# Notebook: a minibinder on the strand face of a single-stranded DNA-binding protein

The binder covers a broad, strand-rich face of the target, the single-stranded DNA-binding protein from Acidovorax. Such proteins coat and protect exposed single-stranded DNA. The face mixes charged and polar side chains with greasy and aromatic ones, and loops border it. The binder is a 73-residue minibinder that meets it with two strands, the loops beside them and one long helix.

The outcomes below come from computed interface scores, not from measured affinities, and the structures are models too. Whether any of these designs really binds is unknown.

Target sequence: MSAPAWGMPMFDVLLSGRLRGGAQLRTASNGSPFATFRLAAASKTGESLLCSCVSFSQSVIDVVKELGDGDSLAVSGEAAISTWHGQDGVARLGLDVTAYAVLSAYHVGRKRAPAATAASRAGAQQ

Starting design: MKYEDFKIDDVKEEGDILIIFASSGKVSLEIQVYPDGTVIPYPKGEAKSNEENIEIYREARRVAREIAEDYLN

Computed backbone of the complex, before any changes:
């Protein structure tokens, strides 16, 4: 009797959420660049679904490298359901995502450094 | 790629992230464990195409979770 199949079904996704931390960029052994990033997809009925994302697609890499914690991102790709346990022993569900394209992205809460002081200029003394 | 073949070479903390370095002959893994339970692997091994990279990464995800759970228990 064979062991149960461990391959979770892969399915296509259109997925949106907020970044948890920034993307990390690395180079695979064959020289191909890739990025990892974590995406929290909000649920109307519950907690955010954590998505562990990877992409070897340059169009995705080029976008996510400019994003940071809390920024908004929507991607298309393939996903599988994953389970893991935290140190508290609670089983958690998440998604393992391979992203192939960015559908939208924008910065949230990001500010340019001198924005508050650029609102008006009075009394230049230089 | 089999989790039983890996040996932990080092463990570090950077902030609230746990980093486990493990290897199994031809393959090495840097495994980042986040406080929210997310486990992110960085495998180093031979791949000749992005399709091979994607397959290696899928296996690395599974193995890295097993290594991290075993270490934390």
């Amino acid at each position: 009797m064979s062991a149960p199949a461990w391959g979770m079904p892969m399915f296509d996704v259109l997925l949106s959420g907020r970044l948890r931390g920034g993307a990390q960029l690395r180079t695979a052994s064959n020289g191909s660049p890739f990025a990892t990033f974590r995406l929290a997809a909000a649920s109307k009925t519950g907690e955010s679904l954590l998505c562990s994302c990877v992409s070897f697609s340059q169009s995705v890499i080029d976008v996510v490298k400019e994003l940071g914690d809390g920024d908004s991102l929507a991607v298309s790709g393939e996903a599988a359901i994953s389970t893991w346990h935290g140190q508290d022993g609670v089983a958690r569900l998440g998604l393992d995502v391979t992203a192939y394209a960015v559908l939208s992205a924008y910065h949230v809460g990001r500010k340019r450094a001198p924005a508050a002081t650029a609102a008006s200029r009075a009394g230049a003394q230089q | 790629m089999k989790y039983e073949d890996f040996k932990i070479d080092d463990v570090k903390e950077e902030g609230d992230i746990l980093i486990i370095f493990a290897s199994s002959g031809k393959v090495s893994l840097e495994i980042q464990v986040y406080p929210d339970g997310t486990v992110i692997p960085y495998p180093k091994g031979e791949a000749k195409s992005n399709e091979e990279n994607i397959e290696i990464y899928r296996e690395a995800r599974r193995v890295a979770r097993e290594i991290a759970e075993d270490y934390l228990n």

In the starting model, the binder's strands lay over the target's Q24, R26, F34, T36 and R38. Binder E30 paired with R26, D36 paired with R20 and R38, and I40 and Y42 supplied packing. The binder's helix crossed F56, V54, T98, D96 and W84, using N53, I54, Y57, R61 and R65. Each mutant below was built from the working design, meaning the best design so far.

## 1. Y34F

This change, on the binder's strand 3, was predicted to be harmless, and the working design stayed as it was. Y34 had hydrogen-bonded to the target's Q24 and packed on its R38. F34 lacks the hydroxyl and lost the Q24 bond, but its ring still packed on R38. The ring probably matters more here than the hydroxyl.

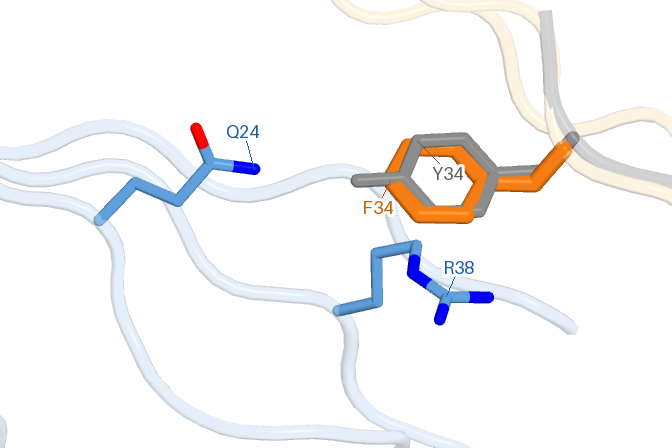
Close-up of Y34F with target residues Q24 and R38; the old side chain is gray, the new one orange and the target's residues blue. These views use one predicted model apiece and draw its polar contacts as dashes; the description keeps to bonds found in a majority of the models.

## 2. Y34A and N53D

This mutant paired a strand 3 change with one on the binder's helix, and it ranked worse than the working design, which was kept. A34 made only slight contact with the target's R38, and the bond to Q24 was gone. D53 kept N53's hydrogen bond to N30 and its packing on F56, while the binder's Y57 gained contact with F56. The lost ring at 34 may explain the drop, but the two changes were not separated.

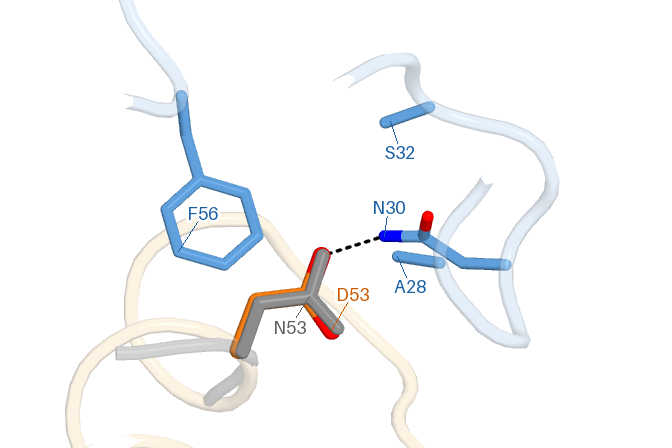
Close-up of N53D with target residues A28, N30, S32 and F56.

## 3. D36N and A47M

Both changes sat in binder loops, and together they were predicted to be far worse, so the working design was retained. D36 had formed salt bridges with the target's R20 and R38. N36 has no charge and kept only the packing on L50. M47 reached A28, F34 and F56, where A47 had made little contact, but the binder's N50 and N53 lost their hydrogen bonds to S32 and N30. Losing the negative charge beside two arginines probably hurt, though M47 may share the blame.

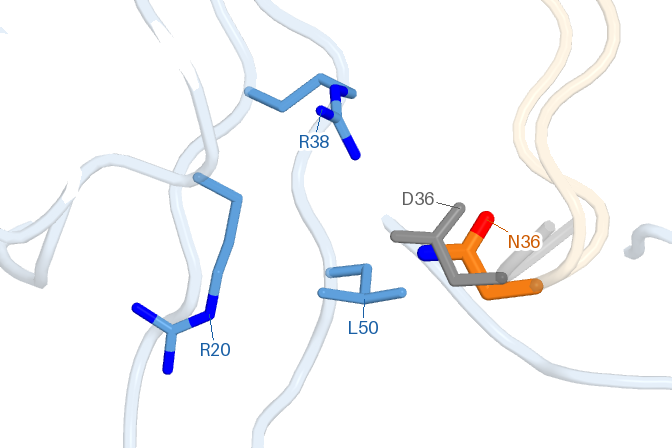
Close-up of D36N with target residues R20, R38 and L50.

## 4. D36N and R65L

This mutant removed a negative charge from a binder loop and a positive one from its helix. It was expected to reduce affinity greatly and was set aside. D36 had paired with the target's R20 and R38, and R65 had paired with D96 while packing on W84. The model could not place either new side chain reliably, so no new contacts can be read. Neither replacement can form a salt bridge, which fits the large drop without dividing it between them.

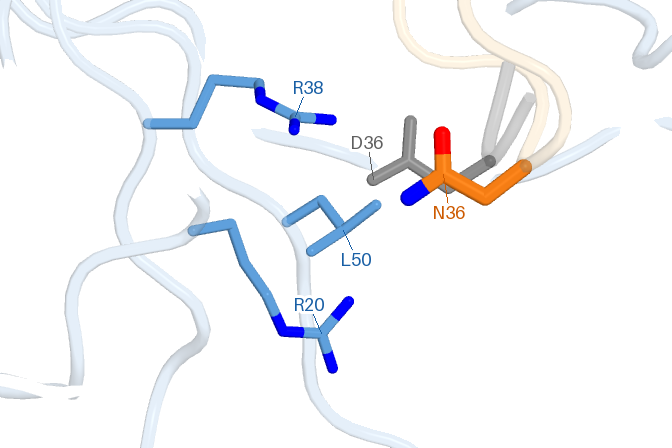
Close-up of D36N, here from the mutant that also carried R65L, with target residues R20, R38 and L50.

## 5. R65F

Made alone on the binder's helix, this change ranked worse, and the working design stood. R65 had combined a salt bridge to the target's D96 with packing on W84. F65 packed on W84 and T83, and the binder's Y57 gained contact with T36, but the salt bridge was gone. Aromatic packing apparently did not make up for the missing charge.

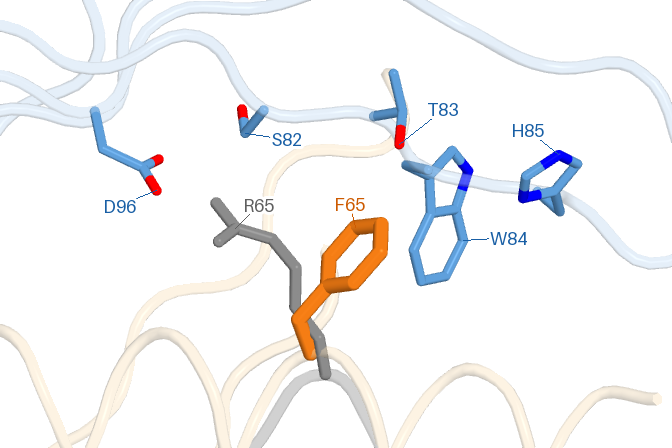
Close-up of R65F with target residues S82, T83, W84, H85 and D96.

## 6. E30W and D36W

Here tryptophan replaced two acids, one on the binder's strand 3 and one in the loop after it. The mutant was predicted to be far worse and was not carried forward. E30 had paired with the target's R26, and D36 with R20 and R38. Neither tryptophan settled into a dependable position in the model. Large neutral rings cannot replace acids facing arginines, a likely reason for the loss, although the two changes were never split.

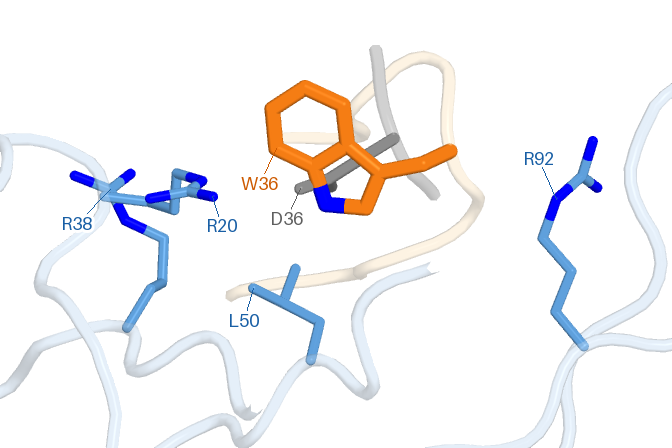
Close-up of D36W with target residues R20, R38, L50 and R92.

## 7. R65W

This helix change was predicted to bind worse, leaving the working design in place. W65 still packed on the target's W84, but the salt bridge from R65 to D96 disappeared. Nearby, the binder also lost G37's backbone hydrogen bond to W84, E69's bond to the backbone of H85 and L72's packing on Q87. As with F65, a ring without a positive charge seemed a poor exchange beside D96.

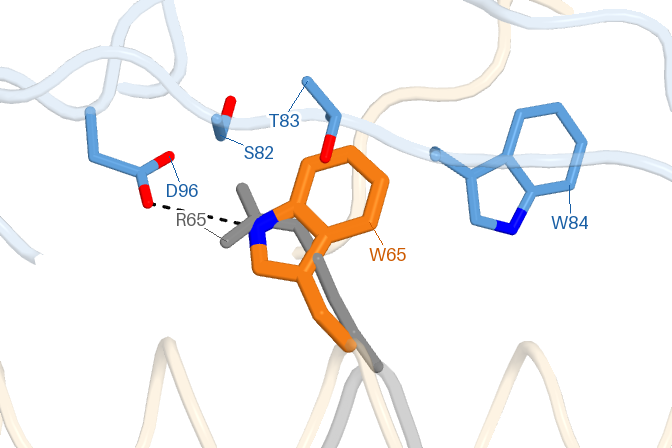
Close-up of R65W with target residues S82, T83, W84 and D96.

## 8. A47G

This binder loop change was predicted to be harmless, and the working design did not change. A47 had only grazed the target's N30, and G47 did the same. The binder's L72 lost its packing on Q87, with no clear cost. Removing one small methyl group from the edge of the interface probably had little to disturb.

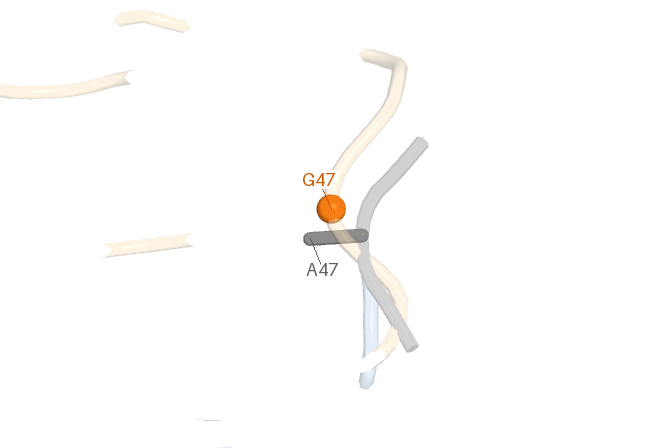
Close-up of A47G; no target residue is close enough to be drawn.

## 9. E69F

Near the end of the binder's helix, this change made no real difference to the predicted ranking, and the working design was kept. E69 had hydrogen-bonded to the backbone of the target's H85. F69 gave that up and packed on H85 instead. One contact may have roughly offset the other.

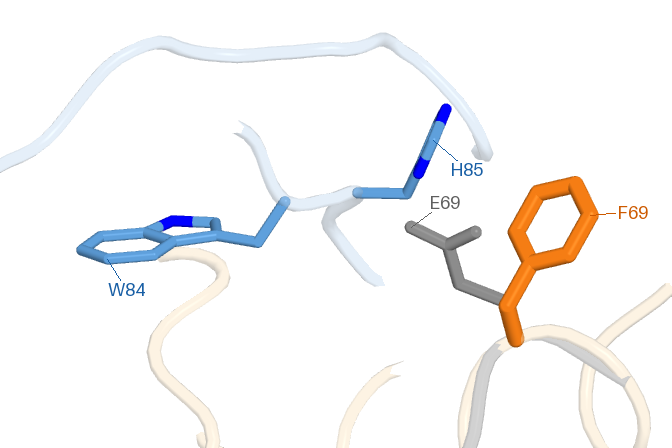
Close-up of E69F with target residues W84 and H85.

## 10. R58Q

This change on the binder's helix ranked level with the working design, which remained the reference. R58 had made only slight contact with the target's M10 and E78. Q58 hydrogen-bonded to T98, and the binder's R61 gained a bond to T98 as well. These extra polar contacts brought no predicted gain, and the contacts alone do not show why.

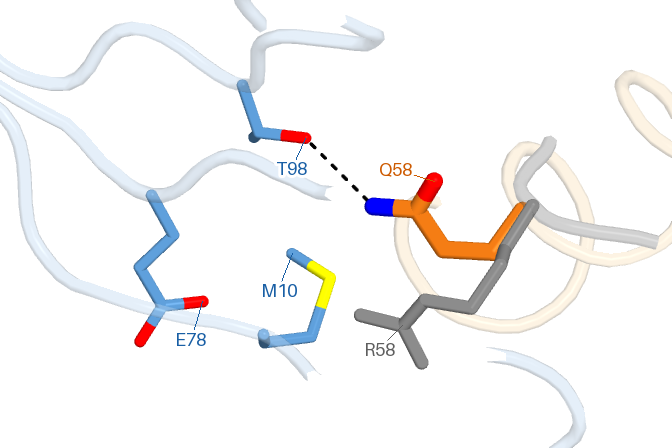
Close-up of R58Q with target residues M10, E78 and T98.

## 11. E69T

A second change at this helix position was also predicted to be harmless, so the working design was unchanged. T69 is shorter than E69, lost the hydrogen bond to the backbone of the target's H85 and made only slight contact with that residue. With phenylalanine tolerated here too, the E69 bond was probably not essential.

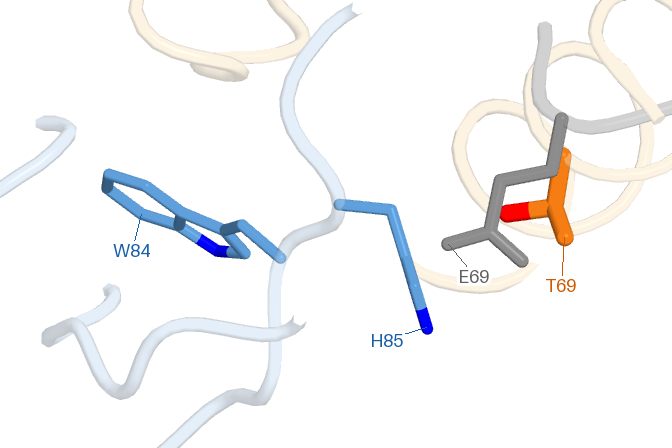
Close-up of E69T with target residues W84 and H85.

## 12. Y57M and R61K

These two changes, both on the binder's helix, were together predicted to bind better, and the mutant became the new working design. M57 kept Y57's packing on the target's V54, with a flexible, greasy side chain in place of a ring. K61 kept the positive charge, the packing on D96 and the bond to the backbone of S52. It added a bond to the S52 side chain but lost R61's bond to the backbone of V97. Both replacements preserved the general chemistry of their sites, but the gain cannot be assigned to either one.

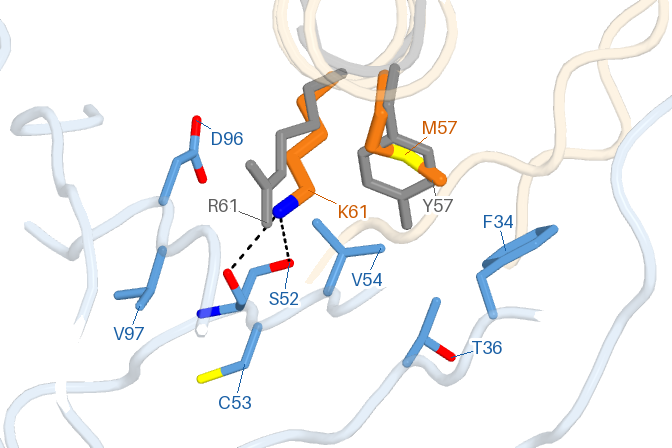
Close-up of Y57M and R61K with target residues F34, T36, S52, C53, V54, D96 and V97.

## 13. I54W

This change in the middle of the binder's helix was predicted to be far worse, and the working design from mutant 12 was kept. I54 had packed on the target's F56 and T98. W54 held both and added S55 and Y100, so the contact list alone does not explain the fall. The binder's N50 did lose its packing on F56, and K61 exchanged its S52 side-chain bond for other contacts. Tryptophan may simply be too bulky for this site.

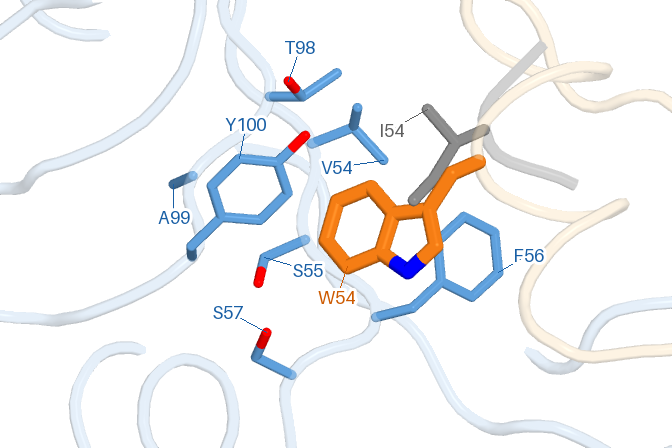
Close-up of I54W with target residues V54, S55, F56, S57, T98, A99 and Y100.

## 14. K48Q

This binder loop change was predicted to be neutral, and the working design stayed put. K48 had made only slight contact with the target's N30, and so did Q48. The lysine's charge had no recorded partner on the target, which probably explains why losing it mattered little.

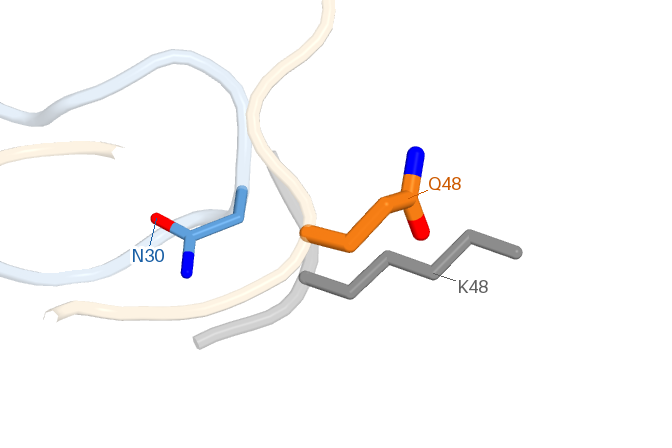
Close-up of K48Q with target residue N30.

## 15. I40G

On the binder's strand 4, this change was expected to reduce affinity greatly, so the working design was retained. I40 had packed on the target's T36 and R38. G40 has no side chain and made no lasting contact. The neighboring T38 gained a hydrogen bond to R38, evidently not enough to compensate. Losing greasy packing is the likeliest reason.

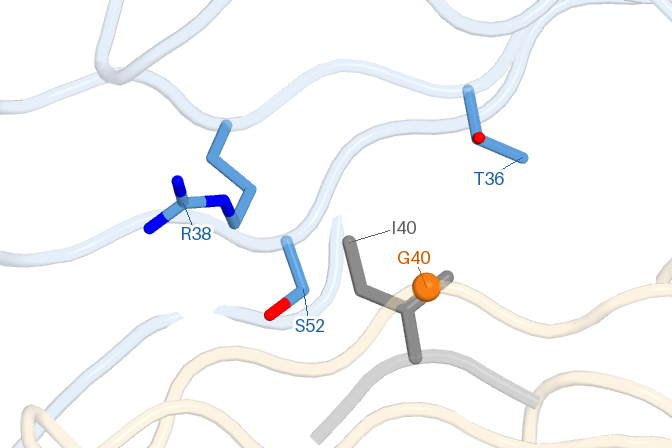
Close-up of I40G with target residues T36, R38 and S52.

## 16. E30D and N53D

This mutant shortened an acid on the binder's strand 3 and placed a new acid on its helix. It ranked far worse and was not adopted. E30 had paired with the target's R26, but the shorter D30 found no steady contact. D53 again kept the hydrogen bond to N30 and the packing on F56, while the binder's N50 lost its contact with F56. The shorter reach at 30 may be the main problem, though N53D could also have contributed.

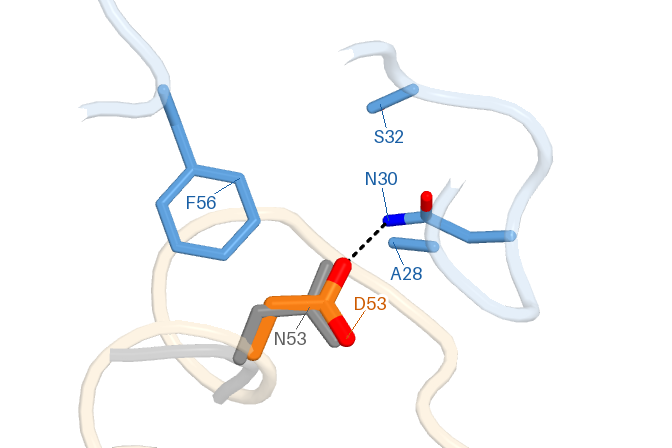
Close-up of N53D, here from the mutant that also carried E30D, with target residues A28, N30, S32 and F56.

## 17. G45A

This binder loop change was predicted to be helpful, and the mutant became the new working design. A45 kept the backbone hydrogen bond that G45 had made to the target's S29, so the listed contacts do not account for the gain. Alanine is less flexible than glycine, and a steadier loop is one possible reason.

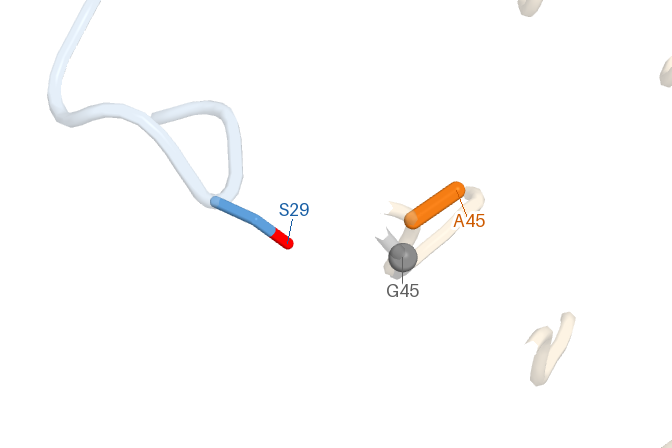
Close-up of G45A with target residue S29.

## 18. R65K

This change swapped one positive side chain for another on the binder's helix. It was predicted to be harmless, and the design from mutant 17 remained the working one. K65 kept the salt bridge to the target's D96 and also packed on W84. The binder's G37 and V39 gained contacts with W84 too, without a predicted benefit. Keeping the charge probably kept the ranking.

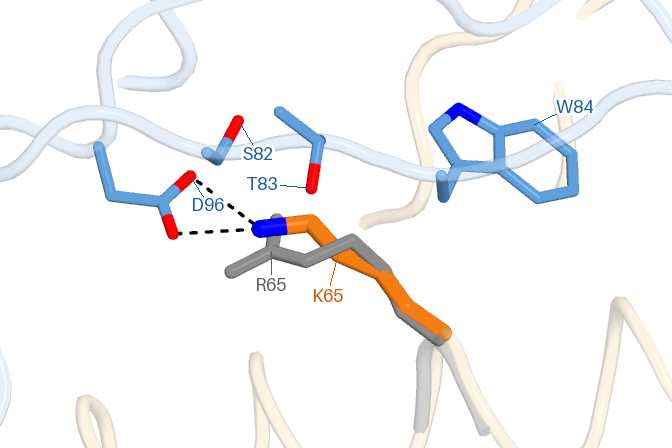
Close-up of R65K with target residues S82, T83, W84 and D96.

## The best design

The best design was mutant 17, which carries Y57M, R61K and G45A and is predicted to bind better than the starting design. Its interface was modelled with confidence. E30 still pairs with the target's R26, D36 with R38, and R65 with D96. R58, never changed in this lineage, now pairs with E78.

Final design: MKYEDFKIDDVKEEGDILIIFASSGKVSLEIQVYPDGTVIPYPKAEAKSNEENIEIMREAKRVAREIAEDYLN

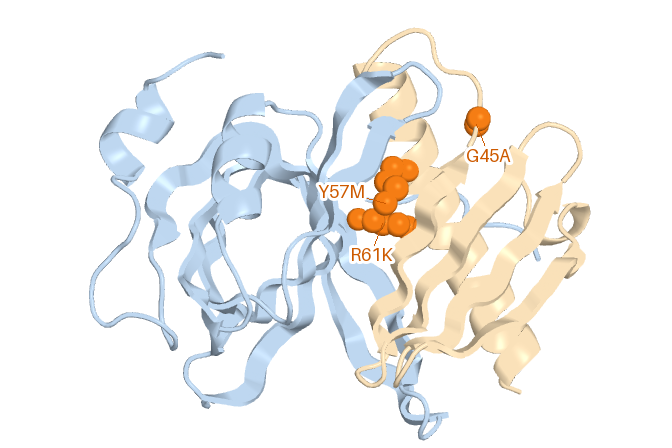
The whole final complex, with the target pale blue, the binder pale orange and the side chains that differ from the start as orange spheres.

## What this target wants from a binder

The predictions favor matching the target's charges. At binder position 65, beside D96, arginine and lysine ranked alike, while phenylalanine and tryptophan each ranked worse alone. A positive charge there looks more valuable than a ring against W84. Acids at 30 and 36, facing R26 and R38, also look worth keeping, and glutamate looks preferable to aspartate at 30. That advice is less certain, because those positions were changed only alongside others.

The predictions also favor greasy side chains of fitting size. Isoleucine at 40 should stay to cover T36 and R38, and isoleucine at 54 suits the ground near F56 and T98 better than tryptophan, even though tryptophan touched more. At 34, an aromatic ring over R38 seems sufficient with or without its hydroxyl; alanine is doubtful, having been tried only with N53D.

Methionine at 57 with lysine at 61 is a favored pair over V54, S52 and D96, though their separate effects are unknown. Alanine is favored over glycine at 45, where the backbone meets S29. Positions 47, 48, 58 and 69 tolerated the single changes tried, so they offer room for adjustment. The main things to avoid are uncharged replacements beside D96, loss of the acids facing the arginines, and judging a change only by how many contacts it adds.